# Mutating a nanobody against a SnoaL-like protein

The target is a SnoaL-like domain-containing protein from Bacteroidota, and the sequence here may be a single domain of it. The site spans one side of a helix and the neighboring strands and loops, a mix of aromatic, aliphatic and polar side chains.

Target sequence: MDFHHMKDEFEIHKLAEQYADAANRVDVALFRSLWTADAEWIIGPPISRQFVGLDNVVAAFEHLLGSWDFFVQLSTSAHITVHGPTATANFYVNEIARGWPDGTNSNFNLARYTDALVKVDDRWRFQKRDYRVLYLDQTPLTGTAFRAE

Starting nanobody (VHH): QVQLQESGGGLVQAGESLRLSCAASGGTSSFGYMGWFRQAPGKEREFVASIILRNGSPYAMDFVKGRFTISRDNSKNTLYLQMNSLKPEDTAVYYCAAWPNFWAAFYGDPSNYWGQGTQVTVSS

This is the structural model for those sequences.
Amino acid sequence: MDFHHMKDEFEIHKLAEQYADAANRVDVALFRSLWTADAEWIIGPPISRQFVGLDNVVAAFEHLLGSWDFFVQLSTSAHITVHGPTATANFYVNEIARGWPDGTNSNFNLARYTDALVKVDDRWRFQKRDYRVLYLDQTPLTGTAFRAE
Amino acid sequence: QVQLQESGGGLVQAGESLRLSCAASGGTSSFGYMGWFRQAPGKEREFVASIILRNGSPYAMDFVKGRFTISRDNSKNTLYLQMNSLKPEDTAVYYCAAWPNFWAAFYGDPSNYWGQGTQVTVSS
């Protein structure tokens, strides 16, 4: 068993979990720390947008999350392939959101990230994340949201 | 119902500035965002800049970053686009828009509202 391979896969799993945690708490500093300087975030069809460079990726993150009152992303079902100091991965995400301003806007998404990662200064980072929507439902969410306090 | 009215377009020379305005009537409390799109002849409409209405946080695309500034006057319910260092490639019809969430701007969602557009022409 290759200990370095196991460590790399564990760290890449953790990185994806930190990404979802940063999105769920709108933790901009954590989110920024997960990327390389030449970051690329692609949102595929139907949105078909890309953001290039760390500052643009972070600004888009803040801006795109700013209208939700309730947002939860869960990341799971990983497939990770490590090639020395680089890696590729797939992660499936489930996202539920209800929106500002009046709480009537809702999204339920299933999506897949296809990722390119690099190890820089002995730490894994996202170089590229390609977000592909697999299922989108905008039916109003009628459930009760409980605040964490 | 919300209505959006743009003004401030016109003909200018390269390197000059323009300030676009968008007056909103009927209230904007049901929207998360307001912003600007543009459409050059023969091209698809493209996103330029937006502002989160709740907190005034601005965002602008790279191709205008540092040259264009989006802002809002809440007391007048008016959105502005300050366009500096204009280039001929900035020539387009500029549209004001309002939309509820980050998905809606890109789907053509019927909850979106659009102005009629204002022409900006930058000559060399």

Every verdict on binding comes from a predicted interface, so structures and outcomes alike are computed rather than measured. In each round, a script mutates the best design so far, called the parent sequence. Residues are numbered sequentially along each chain, not by an antibody scheme.

## Round 1: Tyr59 to Ser, Phe106 to Leu

The binder's Tyr59, in CDR2, rests against target Phe51, Ala59, Ala60 and His63. Its Phe106, in CDR3, lies on target Ile47 and Arg49. The predicted affinity conferred by serine and leucine at these positions trails that of the parent sequence.

The variant has no reliable pose to inspect. Losing aromatic surface may be the cause, but either mutation could be responsible.

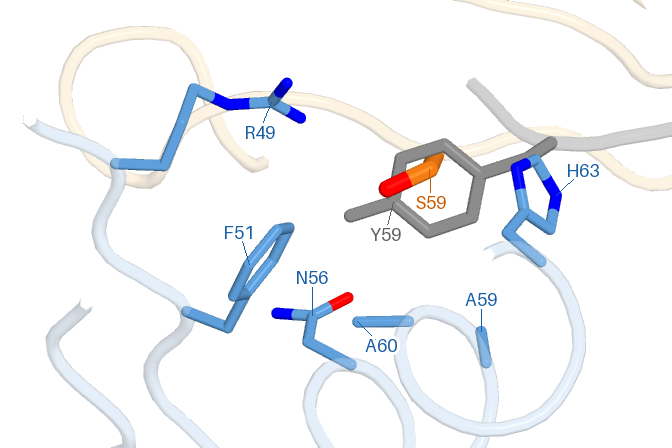
Tyr59 to Ser, with the old side chain in gray, the new one in orange, and target residues including Phe51, Ala60 and His63 in blue. Throughout, dashed lines are the polar contacts of just the one model drawn; the text counts only contacts that most of the models share.

## Round 2: Ser30 to Asn, Pro100 to Ile

Ser30 in CDR1 only grazes target Pro101, while Pro100 in CDR3 sits against target Asn105. With both mutations, the binder appears in the model to bind about as tightly, and the parent sequence stays.

Asn30 remains peripheral. Ile100 forms a backbone hydrogen bond to target Asn105, but binder Trp103 loses touch with target Asn107, so the changes may cancel.

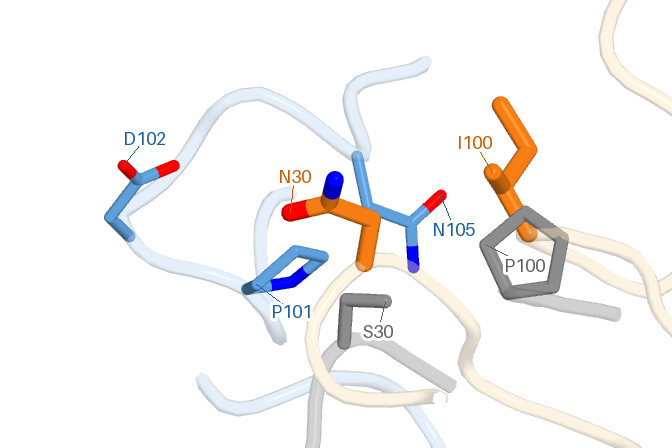
Pro100 to Ile and Ser30 to Asn, with target Pro101, Asp102 and Asn105.

## Round 3: Phe31 to Arg

Phe31 in CDR1 brushes target Trp100 and Pro101. If arginine is engineered in here, the target is predicted to find the binder a looser partner.

No convincing pose emerges, and such light contacts do not explain the loss. The phenylalanine may help shape its own loop.

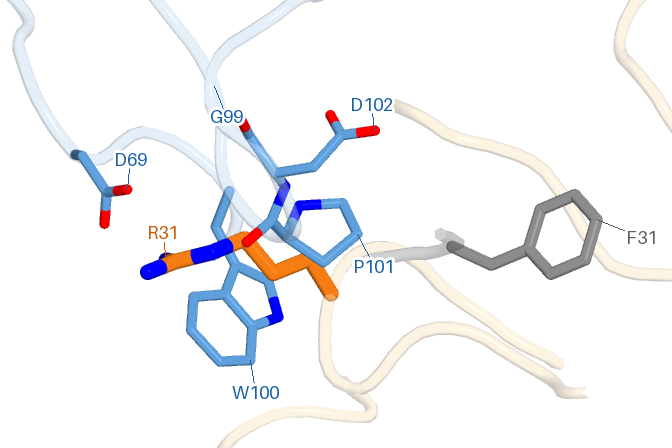
Phe31 to Arg, laid onto the parent's pose near target Asp69, Trp100 and Pro101.

## Round 4: Ser30 to Asn, Arg54 to Asn

Binder Ser30 lies at the rim by target Pro101. Arg54 in CDR2 forms a salt bridge with target Asp69, hydrogen-bonds to the backbone of target Gly66 and leans on target Trp100. The computed affinity with two asparagines roughly equals that of the parent sequence, which is retained.

Asn30 still skims the rim. Asn54 keeps the tryptophan contact but gives up both polar links, which suggests that they add little. Polar bonds near a surface often do no more than replace bonds to water.

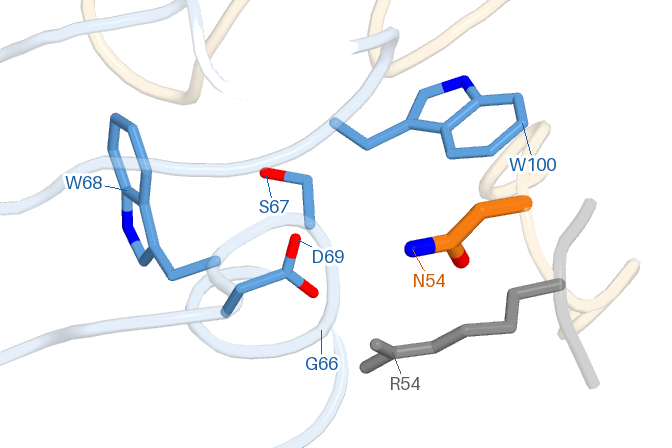
Arg54 to Asn, with target Gly66, Asp69 and Trp100.

## Round 5: Trp99 to Met, Pro100 to Lys

In CDR3, Trp99 has no lasting contact with the target, and Pro100 meets target Asn105. With methionine and lysine in their places, the binder is predicted to bind far more tightly. This becomes the parent sequence.

The Lys100 backbone hydrogen-bonds to target Asn105. Binder Asn101 gains a hydrogen bond to target Asn107, and binder Met61 and Phe102 reach target Phe51 and His63, respectively. Binder Trp103 lets go of target Ile47 and Asn107.

Replacing a bulky residue and a rigid proline may let the loop settle differently. Neither mutation can take sole credit, and Ile100 also bonds to target Asn105 in round 2 without a gain.

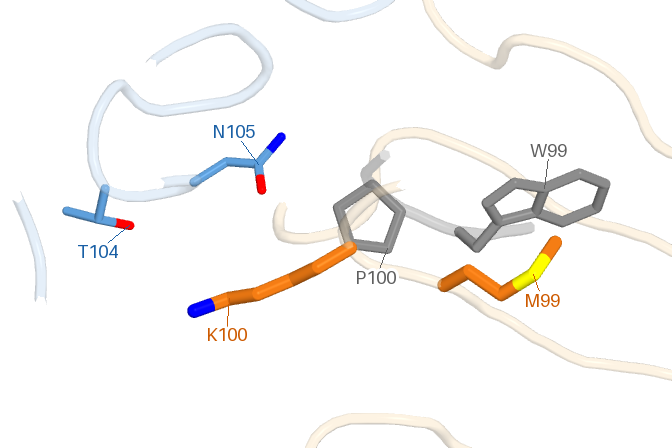
Pro100 to Lys and Trp99 to Met, with target Thr104 and Asn105.

## Round 6: Phe106 to Leu

Binder Phe106 now shares a backbone hydrogen bond with target Ile47 and presses on target Arg49. With leucine engineered in, the target is expected to find a looser partner.

Leu106 touches target Arg49 and Phe51, but the backbone bond disappears, as does the bond from binder Asn101 to target Asn107. In this setting, the ring may hold CDR3 where those bonds can form.

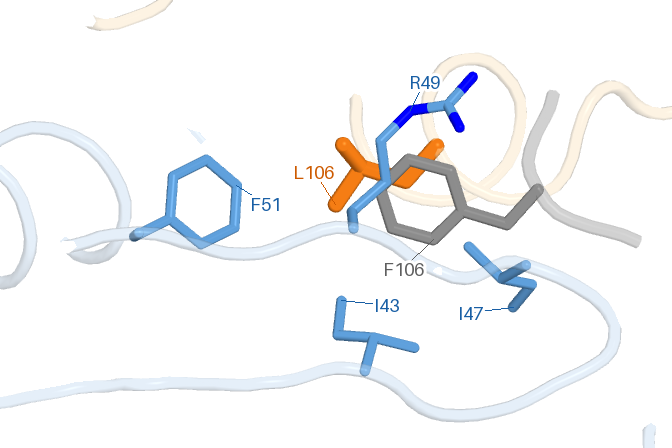
Phe106 to Leu, with target Ile47, Arg49 and Phe51.

## Round 7: Tyr107 to Arg

Tyr107 in CDR3 covers a hydrophobic patch made of target Pro45, Pro46, Val133 and Leu136. The modelled affinity conferred by arginine falls far below that of the parent sequence.

Arg107 keeps only target Pro46, and the pose shifts, losing hydrogen bonds to target Leu64 and Asn105. The contacts gained elsewhere apparently cannot make up for this in the present parent sequence.

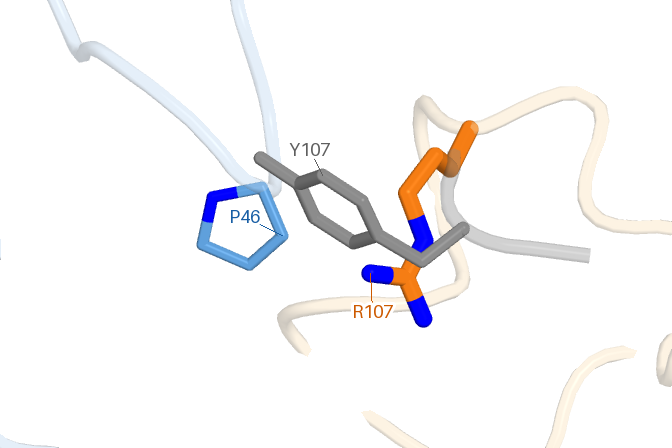
Tyr107 to Arg beside target Pro46, with the old binder laid onto the new pose.

## Round 8: Ile51 to Val, Pro58 to Thr, Asn101 to Ser

Ile51 and Pro58 in CDR2 hardly reach target His63. Asn101 in CDR3 rests on target Trp68 and hydrogen-bonds to target Asn105 and Asn107. With all three mutations, the binder is predicted to bind much less tightly.

Val51 and Thr58 stay marginal, while Ser101 keeps the tryptophan contact but neither hydrogen bond. Serine may be too short to bridge the target's asparagines, though the other mutations could also disturb CDR2.

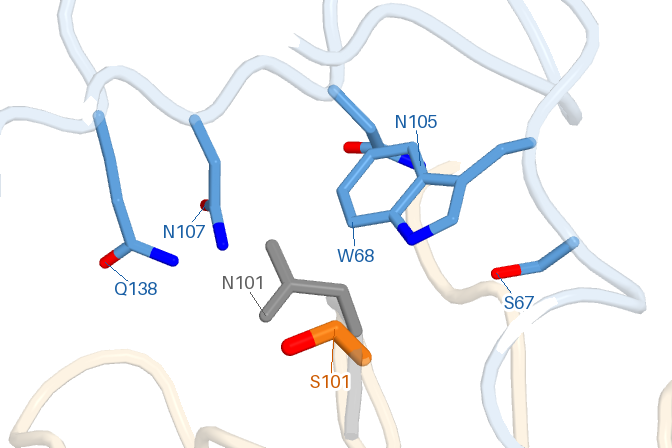
Asn101 to Ser, with target Trp68, Asn105 and Asn107.

## Round 9: Tyr33 to Leu

Tyr33 in CDR1 lies against His63 and Ser67 of the target helix and hydrogen-bonds to its backbone at His63 and Leu64. If leucine takes its place, the target is predicted to find an essentially unchanged partner. The parent sequence stays.

Leu33 preserves the packing without the hydrogen bonds. Binder Phe102 gains a contact with target Ala60 and a backbone hydrogen bond to target Ser67, which may compensate.

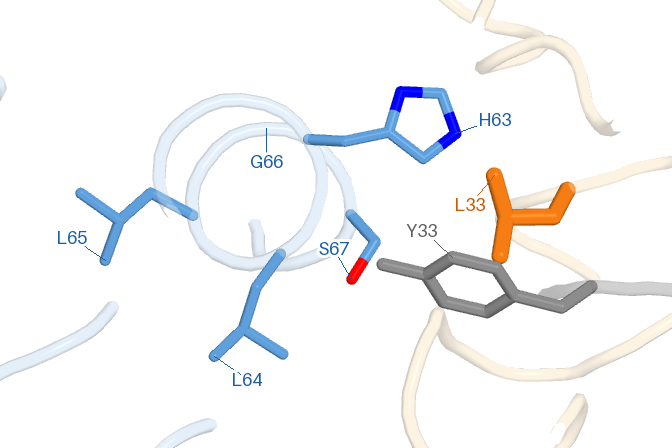
Tyr33 to Leu, with target His63, Leu64 and Ser67.

## Round 10: Tyr33 to Asp, Leu53 to Phe

Binder Tyr33 holds the target helix, and Leu53 in CDR2 touches target Trp100. The predicted affinity conferred by aspartate and phenylalanine trails that of the parent sequence by a wide margin.

The variant cannot be placed with confidence. Burying a charge against the helix is a plausible cost, but crowding by the new ring is also possible.

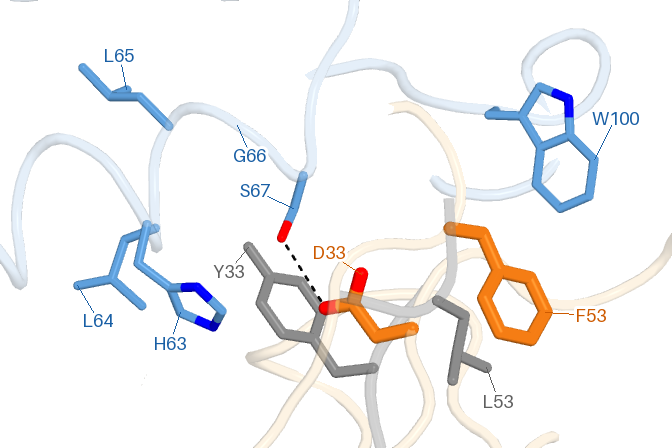
Tyr33 to Asp and Leu53 to Phe, with target His63, Ser67 and Trp100.

## Round 11: Leu53 to Phe, Tyr107 to Phe

Binder Leu53 meets target Trp100, while binder Tyr107 covers the patch around target Pro46 and Leu136. With phenylalanine at both positions, the binder appears in the model to bind far less tightly.

Again there is no dependable pose. Phe53 is common to this round and the previous one, which makes it a suspect, but the missing tyrosine hydroxyl could matter too.

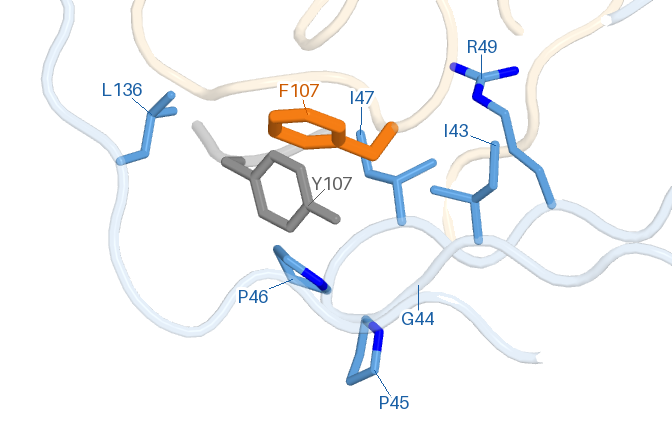
Tyr107 to Phe, laid onto the parent's pose near target Pro45, Pro46 and Leu136.

## Round 12: Tyr59 to Gln, Tyr107 to Ile

Binder Tyr59 spans target Phe51, Ala59, Ala60 and His63, and binder Tyr107 occupies its hydrophobic patch. If glutamine and isoleucine replace them, the target is expected to find a much looser partner.

Gln59 retains only target His63. Ile107 touches target Pro46, Leu136 and Gln138 but misses Pro45 and Val133. The bond from binder Asn101 to target Asn107 also goes. Reduced packing probably contributes, though the two mutations cannot be separated.

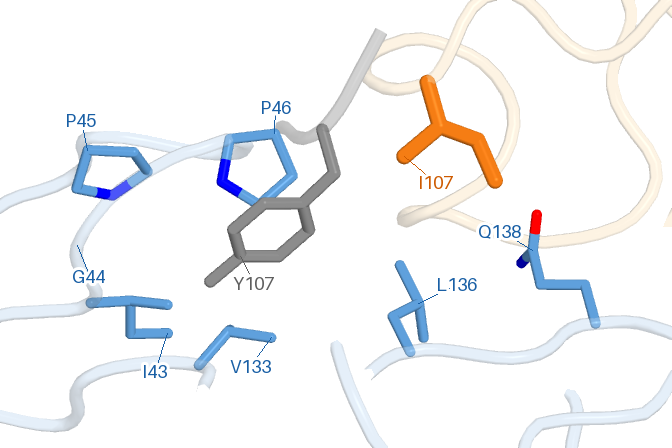
Tyr107 to Ile, with target Pro46, Val133, Leu136 and Gln138.

## Round 13: Tyr33 to Leu, Phe106 to Leu, Tyr107 to Arg

Binder Tyr33 sits on the target helix, Phe106 on target Ile47 and Arg49, and Tyr107 on the patch around target Pro46. The predicted affinity conferred by the three mutations exceeds that of the parent sequence, and all are carried forward.

Leu33 rests on target His63. Leu106 fits against target Ile47, Arg49 and Phe51, with a backbone hydrogen bond to that arginine. Arg107 lies along target Pro46 and Ile47 and hydrogen-bonds to target Gln138. Binder Phe102 gains the same helix contacts as in round 9.

Made singly in the same parent sequence, these mutations are neutral, worse and far worse, respectively, so their effects do not simply add. Perhaps the two smaller leucines let CDR3 sit where arginine can reach a polar partner.

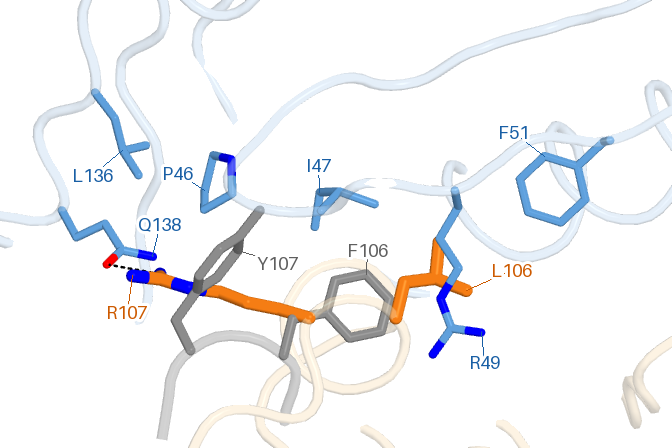
Tyr107 to Arg and Phe106 to Leu near target Ile47, Arg49 and Gln138, with the old binder laid onto the new pose.

## Round 14: Lys100 to Ser

Lys100 in CDR3 now simply rests against target Asn105. With serine, the binder is predicted to bind more tightly, and this becomes the parent sequence.

Ser100 keeps that contact. Binder Trp103 gains target Trp68, although binder Asn101 loses its hydrogen bond to target Asn105. Lysine's length and charge seem unnecessary here, and a small residue may give the loop room to settle.

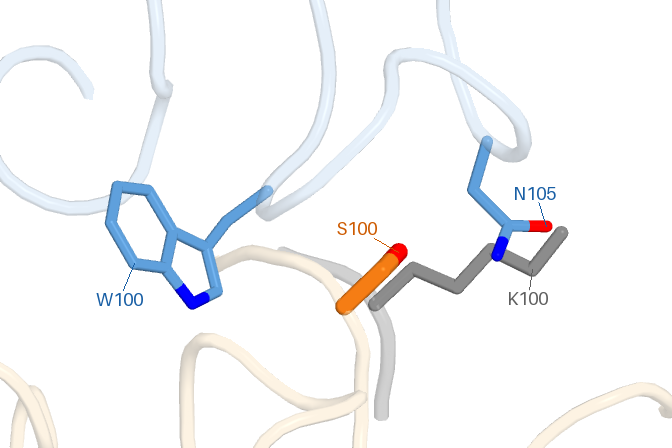
Lys100 to Ser, with target Trp100 and Asn105.

## Round 15: Leu33 to Arg

Leu33 in CDR1 sits against target His63. If arginine is engineered in, the target is predicted to find a far looser partner.

No trustworthy pose results. Together with the aspartate variant in round 10, this suggests that the position accepts neutral packing residues more readily than charged ones.

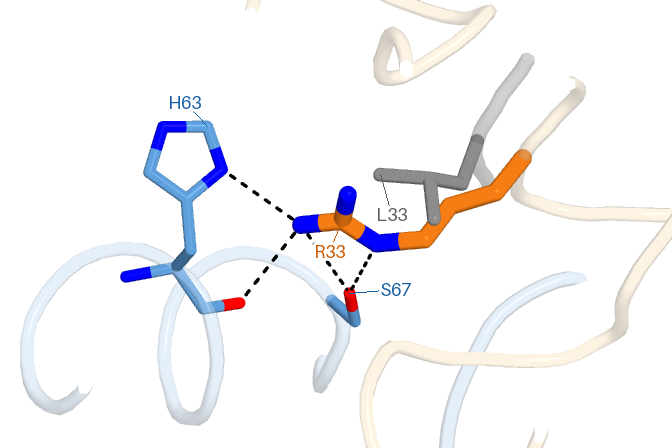
Leu33 to Arg, with target His63 and Ser67.

## Round 16: Met34 to Leu

Met34 in CDR1 makes no consistent contact with the target. The computed affinity conferred by leucine about equals that of the parent sequence, so methionine stays.

Leu34 also stays off the target, though binder Leu33 picks up target Ser67. Position 34 usually faces a nanobody's core, where a similar hydrophobic residue would be expected to change little.

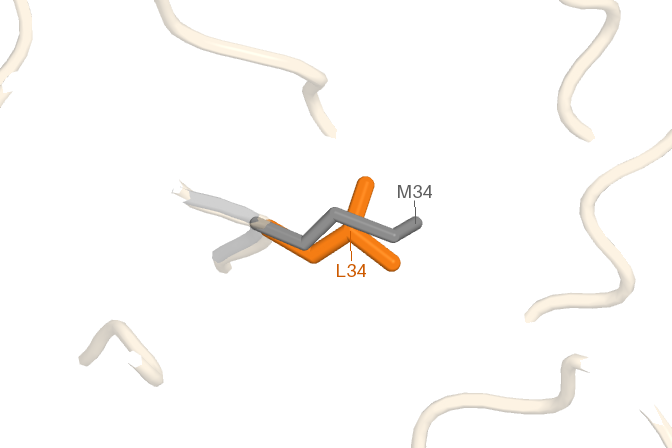
Met34 to Leu, with no target residue close enough to be drawn.

## What the predictions favor

The best design overall comes from round 14 and is predicted to bind far better than the start. It carries Tyr33 to Leu, Trp99 to Met, Pro100 to Ser, Phe106 to Leu and Tyr107 to Arg.

Final sequence: QVQLQESGGGLVQAGESLRLSCAASGGTSSFGLMGWFRQAPGKEREFVASIILRNGSPYAMDFVKGRFTISRDNSKNTLYLQMNSLKPEDTAVYYCAAMSNFWAALRGDPSNYWGQGTQVTVSS

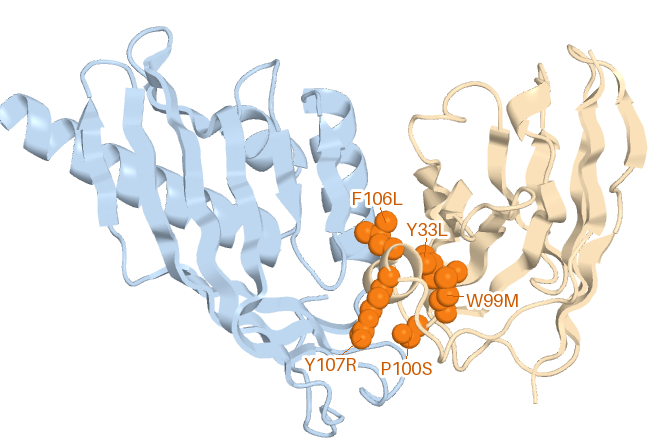
The final complex, with the target in pale blue, the binder in pale orange and side chains that differ from the start as orange spheres.

The final interface is modelled with confidence, and it favors neutral side chains around target His63. Binder Leu33, Ile52, Tyr59 and Phe102 surround that histidine, and binder Ser50 hydrogen-bonds to it. Nearby, binder Arg54 bonds to the target backbone and leans on target Trp100, though asparagine is tolerated there in the starting design.

In CDR3, the predictions favor methionine at 99 with a small residue at 100, followed by Asn101 against target Ser67 and Trp68. Hydrophobic side chains carry much of the rest: Trp103 meets target Pro46, Ile47, Trp68 and Asn107, and Leu106 meets target Ile47, Arg49 and Phe51. At binder position 107, arginine is favored over tyrosine only when it comes together with leucines at 33 and 106.

The predictions argue against a charge at binder position 33 and arginine at 31. They also caution against phenylalanine at 53, serine at 101 and replacing Tyr59, although those mutations appear only alongside others. Above all, they favor treating positions 33, 106 and 107 as a set, since judging each alone would miss the combination.